Client: A lysine on one of the target's helices sits between two aspartates and two phenylalanines of my nanobody. The target is a C-type cytochrome from Campylobacterota, possibly just one domain of it.

Target sequence: MVLAQSSFITQMEYSSLLYKNPRGIGCNKCHGDKGEGKLIAKYKETKKVKDGEKYIVIKLKKELRAPAIDKLSYAEFYKALNTNIQGMPKYYLTEKEIKALFFYLQQINMEK

Starting nanobody: QVQLQESGGGLVQPGGSLRLSCAASGSIGSIDFMGWYRQPPGKQREWVATIFTDGDTFYADSVKGRFAISRDNAKNTVYLQMNDLKPEDTAVYYCNALYRSGNSWGQGTQVTVSS

Modelled complex:
């Protein structure tokens, strides 16, 4: 649940809270506190591979990794939030909220 | 590369107004937003205002209602109208442009508010 916005918080504070609770799972839980990307899980997948006339079973180590989002253009960022992406929650955000999130990510990653 | 040139700084009395300009040139098609930052004497640089290419704006609380950022897309120029200026607004004002491959900064323009 998104915390209620009040007149006593700054734009940066509001955008930070939105990043952590965009009326759903926080962006930071998967993409990191600065949008840097994050390993979410490791798992193993079993695959049968044909080797001549026989099949062999191999185990493949797999990772679920949320990508970095701190270096996207605004157009890429906007598109990602408004399309269905496998493994990413769908959010219902206004365009102003999307800009607030994008601005926030750029501001916290801005050099000096 | 994006190049930025600020102008419009100066000395003004409290309550006065100034209008800053920032002309962008170079690879301007990649700009996502532009904005103004300021560095008061002896303090860290702080964010002032931001404008997206479609005209949406964001302001720091300390300037909200007194400053207005605007954009002339035909001239690739961003403006900061500063009204009701106060001594605490004294700073070097920097224009910034954000694009995918990085940031560009202007050289800065001095604004001094003194009685």
């Amino acid at each position: 649940m998104v915390l209620a916005q009040s007149s006593f918080i700054t734009q940066m504070e509001y955008s930070s809270l939105l990043y952590k609770n965009p009326r759903g799972i926080g962006c930071n839980k998967c993409h990191g506190d600065k949008g840097e990307g994050k390993l979410i899980a490791k798992y193993k997948e079993t695959k049968k591979v044909k080797d001549g006339e026989k099949y062999i079973v191999i185990k493949l180590k797999k990772e679920l990794r949320a990508p970095a989002i701190d270096k996207l253009s605004y157009a890429e960022f906007y598109k990602a939030l408004n399309t269905n992406i496998q493994g990413m929650p769908k959010y219902y955000l206004t365009e102003k909220e999307i800009k607030a999130l994008f601005f926030y990510l750029q501001q916290i990653n801005m050099e000096k | 590369q994006v190049q930025l040139q600020e102008s419009g700084g100066g000395l003004v009395q409290p309550g006065g107004s100034l209008r800053l300009s920032c002309a962008a040139s170079g690879s301007i098609g990649s700009i996502d937003f532009m904005g103004w930052y300021r560095q008061p004497p002896g303090k860290q640089r702080e964010w002032v205002a931001t404008i997206f290419t479609d005209g949406d704006t964001f302001y720091a609380d300390s300037v909200k209602g007194r400053f207005a950022i605007s954009r002339d897309n035909a001239k690739n120029t961003v403006y900061l109208q500063m009204n009701d200026l106060k001594p605490e607004d004294t700073a070097v004002y920097y224009c910034n442009a954000l694009y995918r491959s990085g940031n560009s900064w202007g050289q800065g323009t001095q604004v001094t508010v003194s009685s």

What surrounds that lysine?

Consultant: It is the target's Lys99, on a helical stretch that also presents Lys96, Phe102, Phe103, Gln106 and Gln107. The binder's CDR2 meets the lysines, CDR1 lies against the phenylalanines, and framework residues Tyr37, Trp47 and Trp105 extend the interface. Numbering runs sequentially along each chain, without an antibody scheme. Every structure and outcome here is a computed prediction, plausible but untested by experiment.

Client: My edits are all in the binder, each variant compared with the incumbent, the best design so far. Is T50L with F58L and R100Y a gain or a loss?

Consultant: Seemingly a loss of predicted binding. In CDR2, Leu50 touches the target's Phe103 as threonine did, while Leu58 keeps Gln11 and reaches Phe103 but gives up Lys96, Lys99 and Ala100. In CDR3, Tyr100 stays against the target's Ser73 but cannot replace arginine's salt bridge to Glu76. The binder's Phe52 also leaves the target's Phe102. No single edit can be blamed yet.

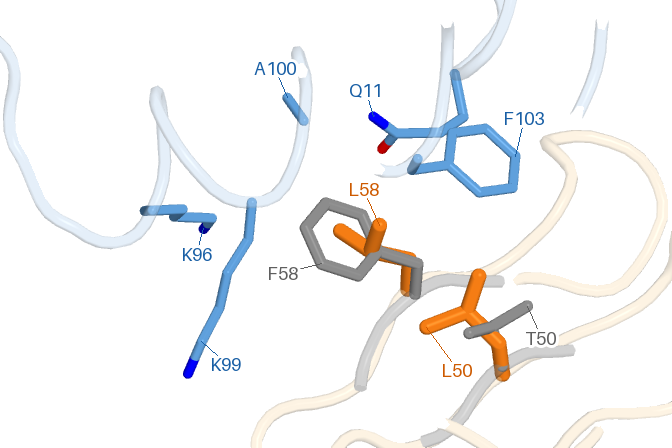
F58L and T50L near target Gln11, Lys96, Lys99, Ala100 and Phe103, with old side chains gray, new ones orange and target residues blue. In every panel, a dashed line is a polar contact in that particular model; the discussion ignores those that don't recur across predictions.

Client: Does D32R with F52W and N103D compromise predicted binding?

Consultant: Yes, severely, by prediction. No reliable arrangement of the complex emerges. In the incumbent, Asp32 of CDR1 hydrogen-bonds to the backbone of the target's Tyr74, and Phe52 sits among Tyr74, Lys99 and Phe102. Both replacements are bulkier, and arginine reverses a charge, which may disrupt that corner. Asn103 of CDR3 only grazes the target's Met110.

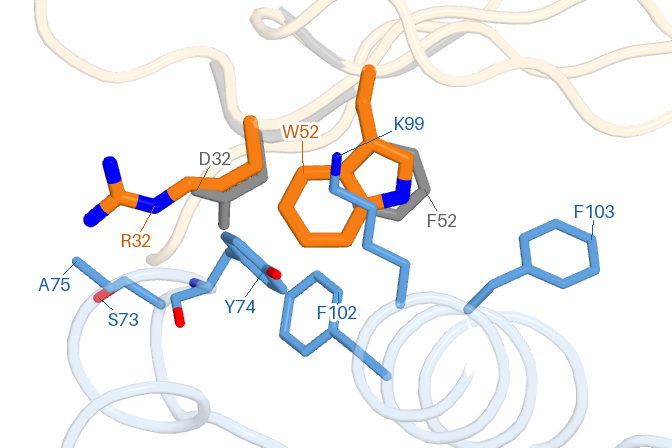
F52W and D32R laid onto the earlier design's pose, near target Ser73, Tyr74, Lys99 and Phe102.

Client: Is Y59V with R100W and N103D predicted to bind more weakly or more strongly?

Consultant: Much more weakly, by prediction. The model cannot place this variant with certainty. The binder's Tyr59 and Asn103 only brush the target, at Gln11 and Met110, so losing Arg100's salt bridge is the obvious suspect, though the edits are not separated.

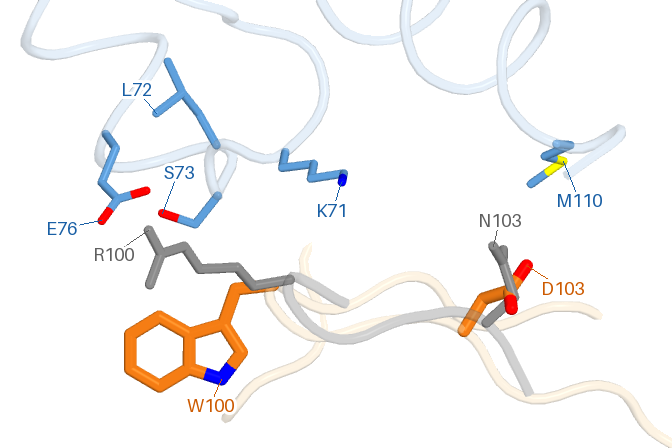
R100W and N103D near target Leu72, Ser73, Glu76 and Met110.

Client: Categorise F52V on its own.

Consultant: Strongly affinity-reducing, as predicted. The docking becomes uncertain. Valine is hydrophobic but short and branched, and probably cannot span the target's Tyr74, Lys99 and Phe102 as the phenyl ring does.

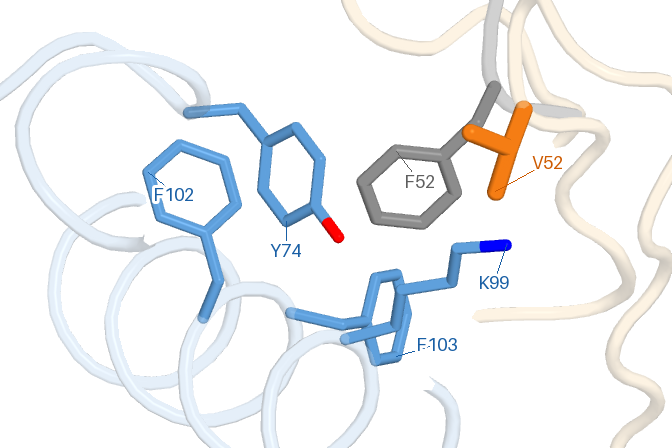
F52V among target Tyr74, Lys99, Phe102 and Phe103.

Client: Is F58P expected to bind less well than the incumbent?

Consultant: Yes, far less well in the model, which finds no dependable binding mode. The binder's Phe58 covers the target's Gln11, Lys96, Lys99 and Ala100. Proline removes that broad surface and may distort the strand where the binder's Thr57 makes a backbone hydrogen bond to Lys96.

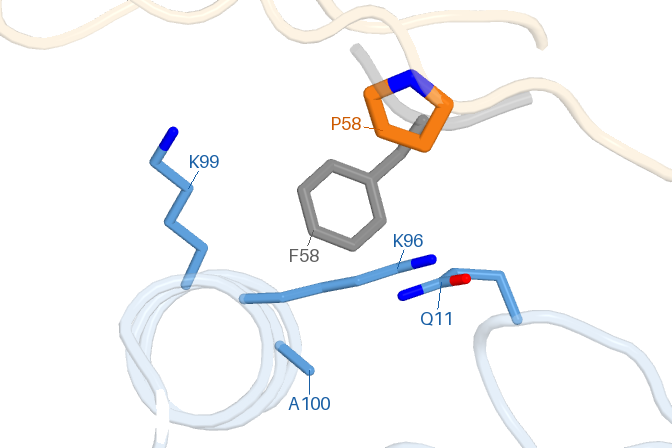
F58P beside target Gln11, Lys96, Lys99 and Ala100.

Client: Is F58L alone a gain or a loss?

Consultant: Seemingly neither, a wash in predicted binding, so the incumbent stays. Leucine trades all the ring's partners for the target's Phe103. The binder's Thr50 leaves that residue, Phe52 leaves Tyr74 and Phe102, and Asn103 settles against Met110. The contacts do not explain why so much rearrangement costs so little, but an aromatic ring appears optional here.

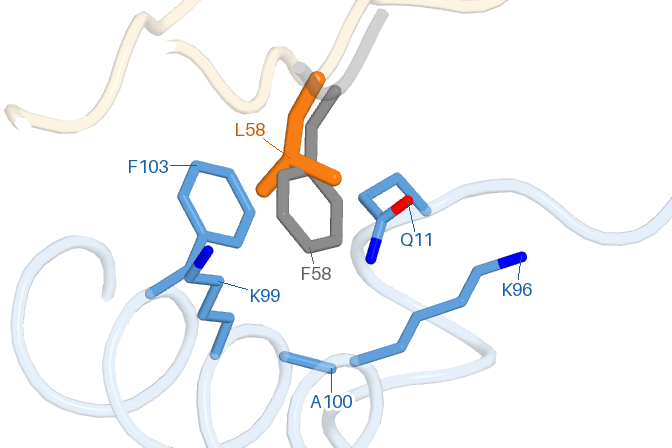
F58L near target Gln11, Lys96, Lys99, Ala100 and Phe103.

Client: Does D54S with D56N and F58W compromise modelled binding?

Consultant: Yes, a large loss is predicted. No trustworthy complex forms in the model. Both CDR2 aspartates make salt bridges to the target's Lys99, which neutral side chains cannot do. Serine would relieve Asp54's repulsion with the target's Glu95, but any benefit is hidden. Tryptophan may also crowd the helix.

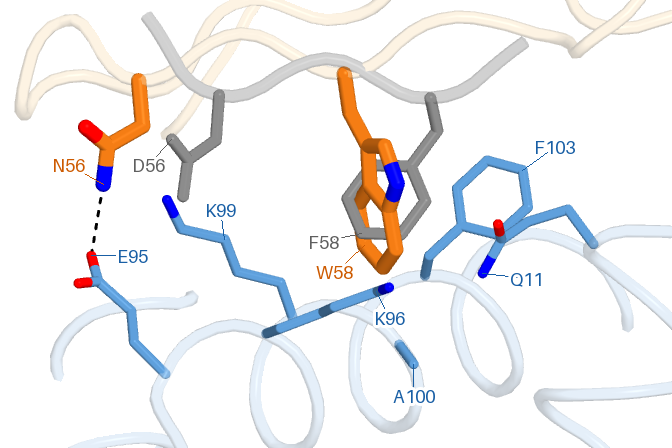
F58W and D56N near target Gln11, Glu95, Lys96 and Lys99.

Client: Would R100Y alone be expected to bind more weakly or more strongly?

Consultant: Much more weakly, as modelled. The binder's placement becomes doubtful. Arginine lies along the target's Ser73 and pairs with Glu76, so its charge plausibly helps hold CDR3. Oddly, the same edit did less harm alongside T50L and F58L, which the contacts do not explain.

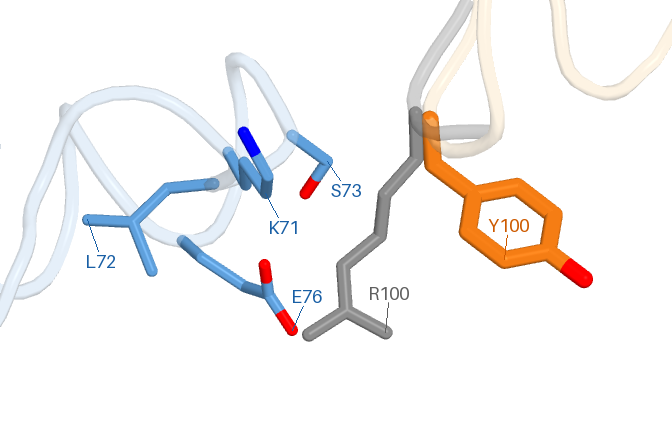
R100Y laid onto the earlier design's pose, near target Lys71, Leu72, Ser73 and Glu76.

Client: Categorise D56E with F58V and N103Y.

Consultant: Strongly affinity-reducing, according to the model, which settles on no clear orientation. Glutamate keeps the charge facing the target's Lys99 but adds length, valine covers less than Phe58, and tyrosine adds bulk near Met110. Their separate effects are unknown.

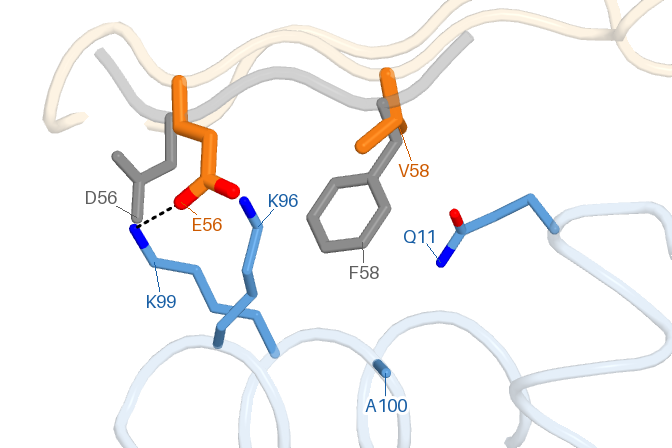
F58V and D56E near target Gln11, Lys96, Lys99 and Ala100.

Client: Is N103F expected to bind less well than the incumbent?

Consultant: No, it is predicted to bind better, and becomes the incumbent. Where asparagine hardly reached the target's Met110, the new ring rests against both Met110 and Gln106. Methionine's flexible, nonpolar side chain suits an aromatic partner, so the gain probably comes from covering an underused surface.

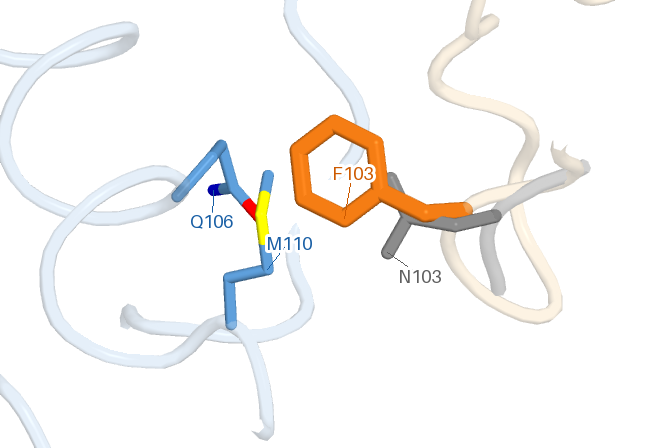
N103F beside target Gln106 and Met110.

Client: Is F33Y with L98V and F103H a gain or a loss?

Consultant: Seemingly neither, with predicted binding about level, so the incumbent stays. In CDR1, Tyr33 keeps phenylalanine's contacts with the target's Phe102, Phe103 and Gln106. In CDR3, the shorter Val98 keeps Gln106 but loses Phe102, and His103 keeps Met110 but loses Gln106. The binder's Arg100 lies closer against Glu76, while its Tyr37, Phe52 and Asp61 each shed a contact. Gains and losses may cancel.

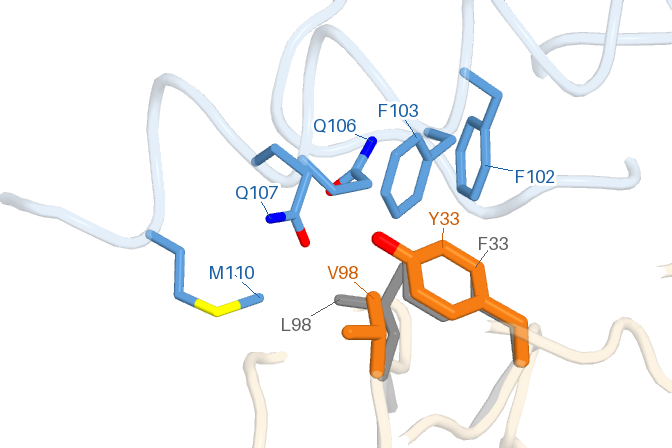
F33Y and L98V near target Phe102, Phe103, Gln106 and Met110.

Client: Does F52W alone compromise computed binding?

Consultant: Yes, heavily, in the prediction. Tryptophan still meets the target's Tyr74, Lys99 and Phe102, but loses Phe103, which Phe52 reaches in this incumbent. The binder's Asp32 also leaves Phe102, and its Asp56 and Phe58 no longer lie snugly against Lys99. The larger ring seems to displace its neighbours. With valine also costly, this position appears to need a closely matched size.

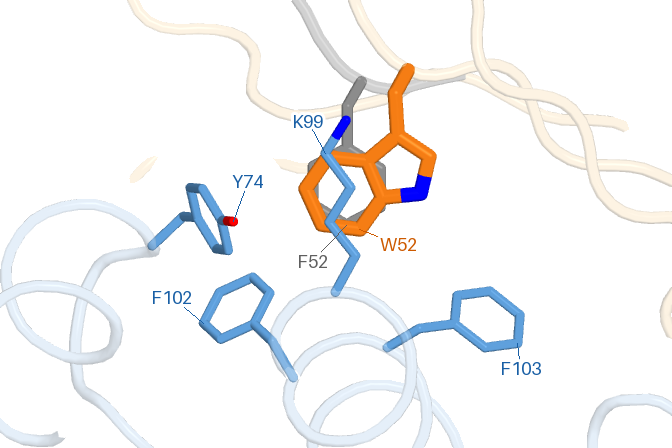
F52W among target Tyr74, Lys99, Phe102 and Phe103.

Client: Is D32N with F58D and L98M predicted to bind more weakly or more strongly?

Consultant: Far more weakly, as computed. No convincing complex is found. Aspartate at binder position 58 might seem suited to the target's Lys96 and Lys99, but it replaces a ring covering Ala100 and probably the lysines' nonpolar stems. Asn32 removes a charge by the target's Tyr74, and Met98 alters the fit at Phe102 and Gln106, so either could contribute.

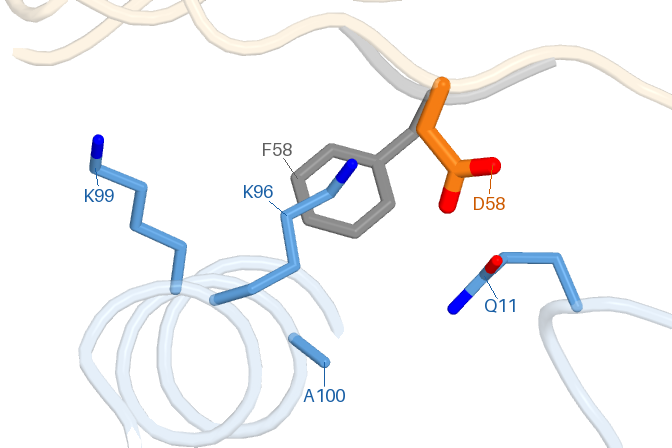
F58D laid onto the earlier design's pose, near target Gln11, Lys96, Lys99 and Ala100.

Client: Categorise D56T with F58W and F103L.

Consultant: Sharply affinity-reducing, as computed. The binding geometry is unresolved. Threonine removes Asp56's salt bridge to the target's Lys99, tryptophan enlarges the neighbouring ring, and leucine replaces the ring against Gln106 and Met110. Both variants carrying F58W also neutralise Asp56, so bulk and charge cannot be disentangled.

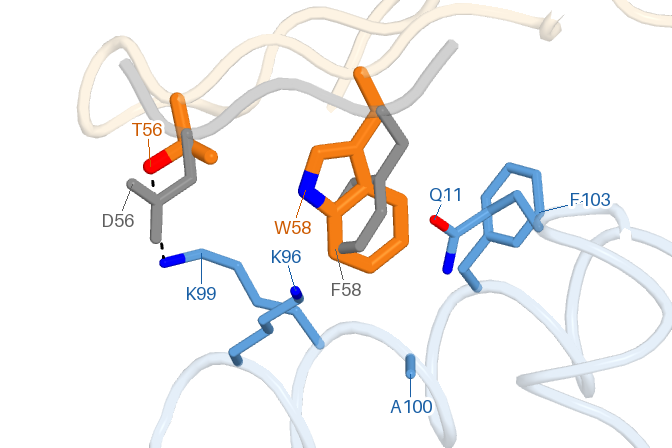
F58W and D56T near target Gln11, Lys96, Lys99 and Ala100.

Client: Is F33Y with Y99K and S101G expected to bind less well than the incumbent?

Consultant: No, better binding is predicted, and all three edits join N103F in the new incumbent. Tyr33 keeps the target's Phe102, Phe103 and Gln106. Binder positions 99 and 101 make no lasting target contact before or after. Between them, Arg100 now lies against Glu76 as well as pairing with its charge, while Phe52 loses the target's Phe103. CDR3 may sit more comfortably, but both shifts also appeared in the level variant containing F33Y, so they do not explain the gain, and no one edit earns the credit.

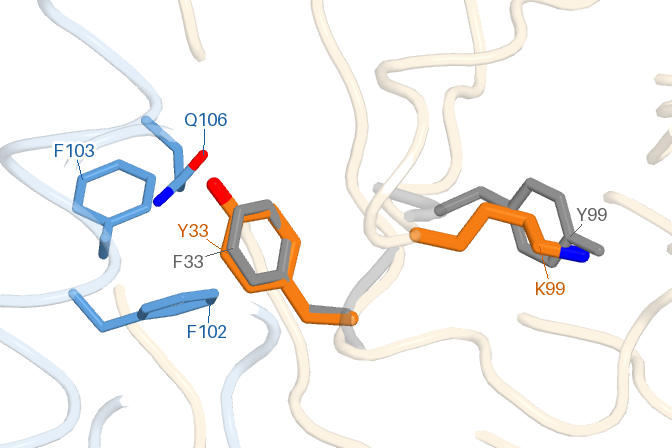
F33Y and Y99K, shown with target Phe102, Phe103 and Gln106.

Client: Is D32T a gain or a loss?

Consultant: Seemingly a loss, as modelled. Threonine still touches the target's Tyr74 but loses the backbone hydrogen bond and the contacts with Ser73 and Phe102. The binder's Arg100 also lets go of Ser73 and Glu76, salt bridge included. Asp32 may therefore help position that arginine as well as gripping the target itself.

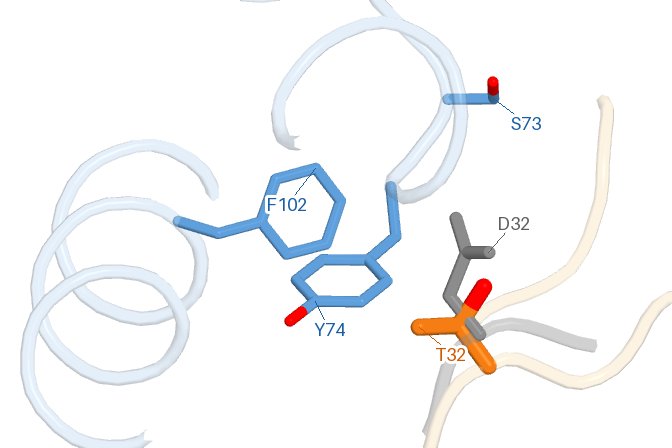
D32T beside target Ser73, Tyr74 and Phe102.

Client: Does D32F compromise predicted binding?

Consultant: Yes, a steep loss is expected. The model no longer seats the binder reliably. The target's Tyr74 and Phe102 might invite another ring, but a phenyl group cannot replace aspartate's hydrogen bond and is probably too large for the space.

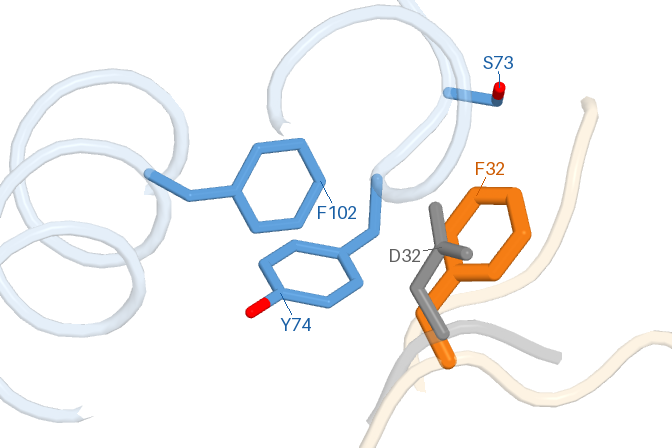
D32F beside target Ser73, Tyr74 and Phe102.

Client: Would F103P be expected to bind more weakly or more strongly?

Consultant: More weakly, by prediction. Proline keeps the target's Met110 but loses Gln106, and the binder's Arg100 no longer lies against Ser73 and Glu76. The variant with histidine here also lost Gln106 yet stayed level, so proline's constraint on the CDR3 backbone may be part of the cost.

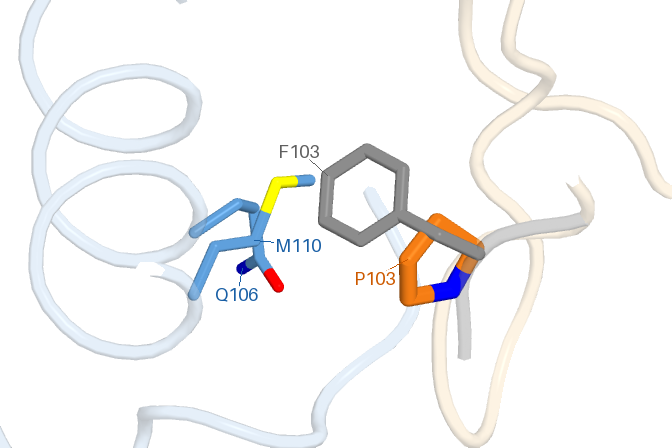
F103P beside target Gln106 and Met110.

Client: Which design comes out best overall?

Consultant: The one carrying F33Y, Y99K, S101G and N103F. It is predicted to bind far better than the starting nanobody, and its interface is modelled with confidence.

Final sequence: QVQLQESGGGLVQPGGSLRLSCAASGSIGSIDYMGWYRQPPGKQREWVATIFTDGDTFYADSVKGRFAISRDNAKNTVYLQMNDLKPEDTAVYYCNALKRGGFSWGQGTQVTVSS

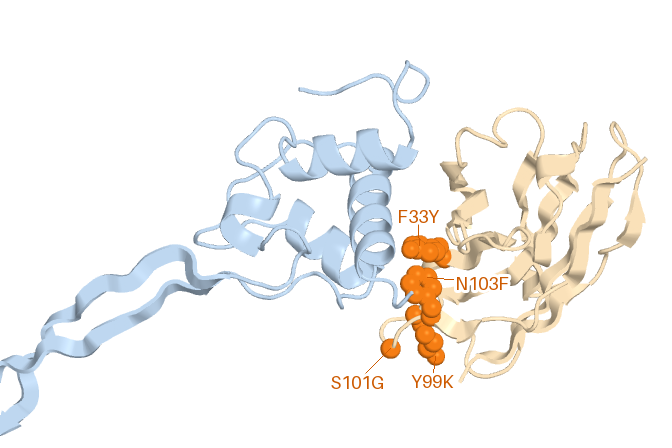
The whole final complex, with the target pale blue, the binder pale orange and side chains that differ from the start as orange spheres.

Client: What does this target want from a binder?

Consultant: The predictions favor an aromatic core flanked by matched charges. At binder position 52 they favor phenylalanine, between the target's Tyr74, Lys99 and Phe102. Position 33 takes tyrosine or phenylalanine against the target's Phe102, Phe103 and Gln106. Position 58 suits phenylalanine, with leucine tolerated, and position 103 gains from phenylalanine against the target's Gln106 and Met110.

Around that core, they favor Asp32 for the target's Tyr74 backbone and Arg100 for its Glu76. They also support keeping Asp54 and Asp56 facing Lys99, though those were changed only in combination. The framework's Tyr37, Trp47 and Trp105 contact the target but were never varied.

The predictions argue against valine or tryptophan at 52, proline at 58 or 103, threonine or phenylalanine at 32, and an uncharged ring at 100. The clearest computed gain comes from adding nonpolar surface at the edge of the interface while leaving its polar anchors intact.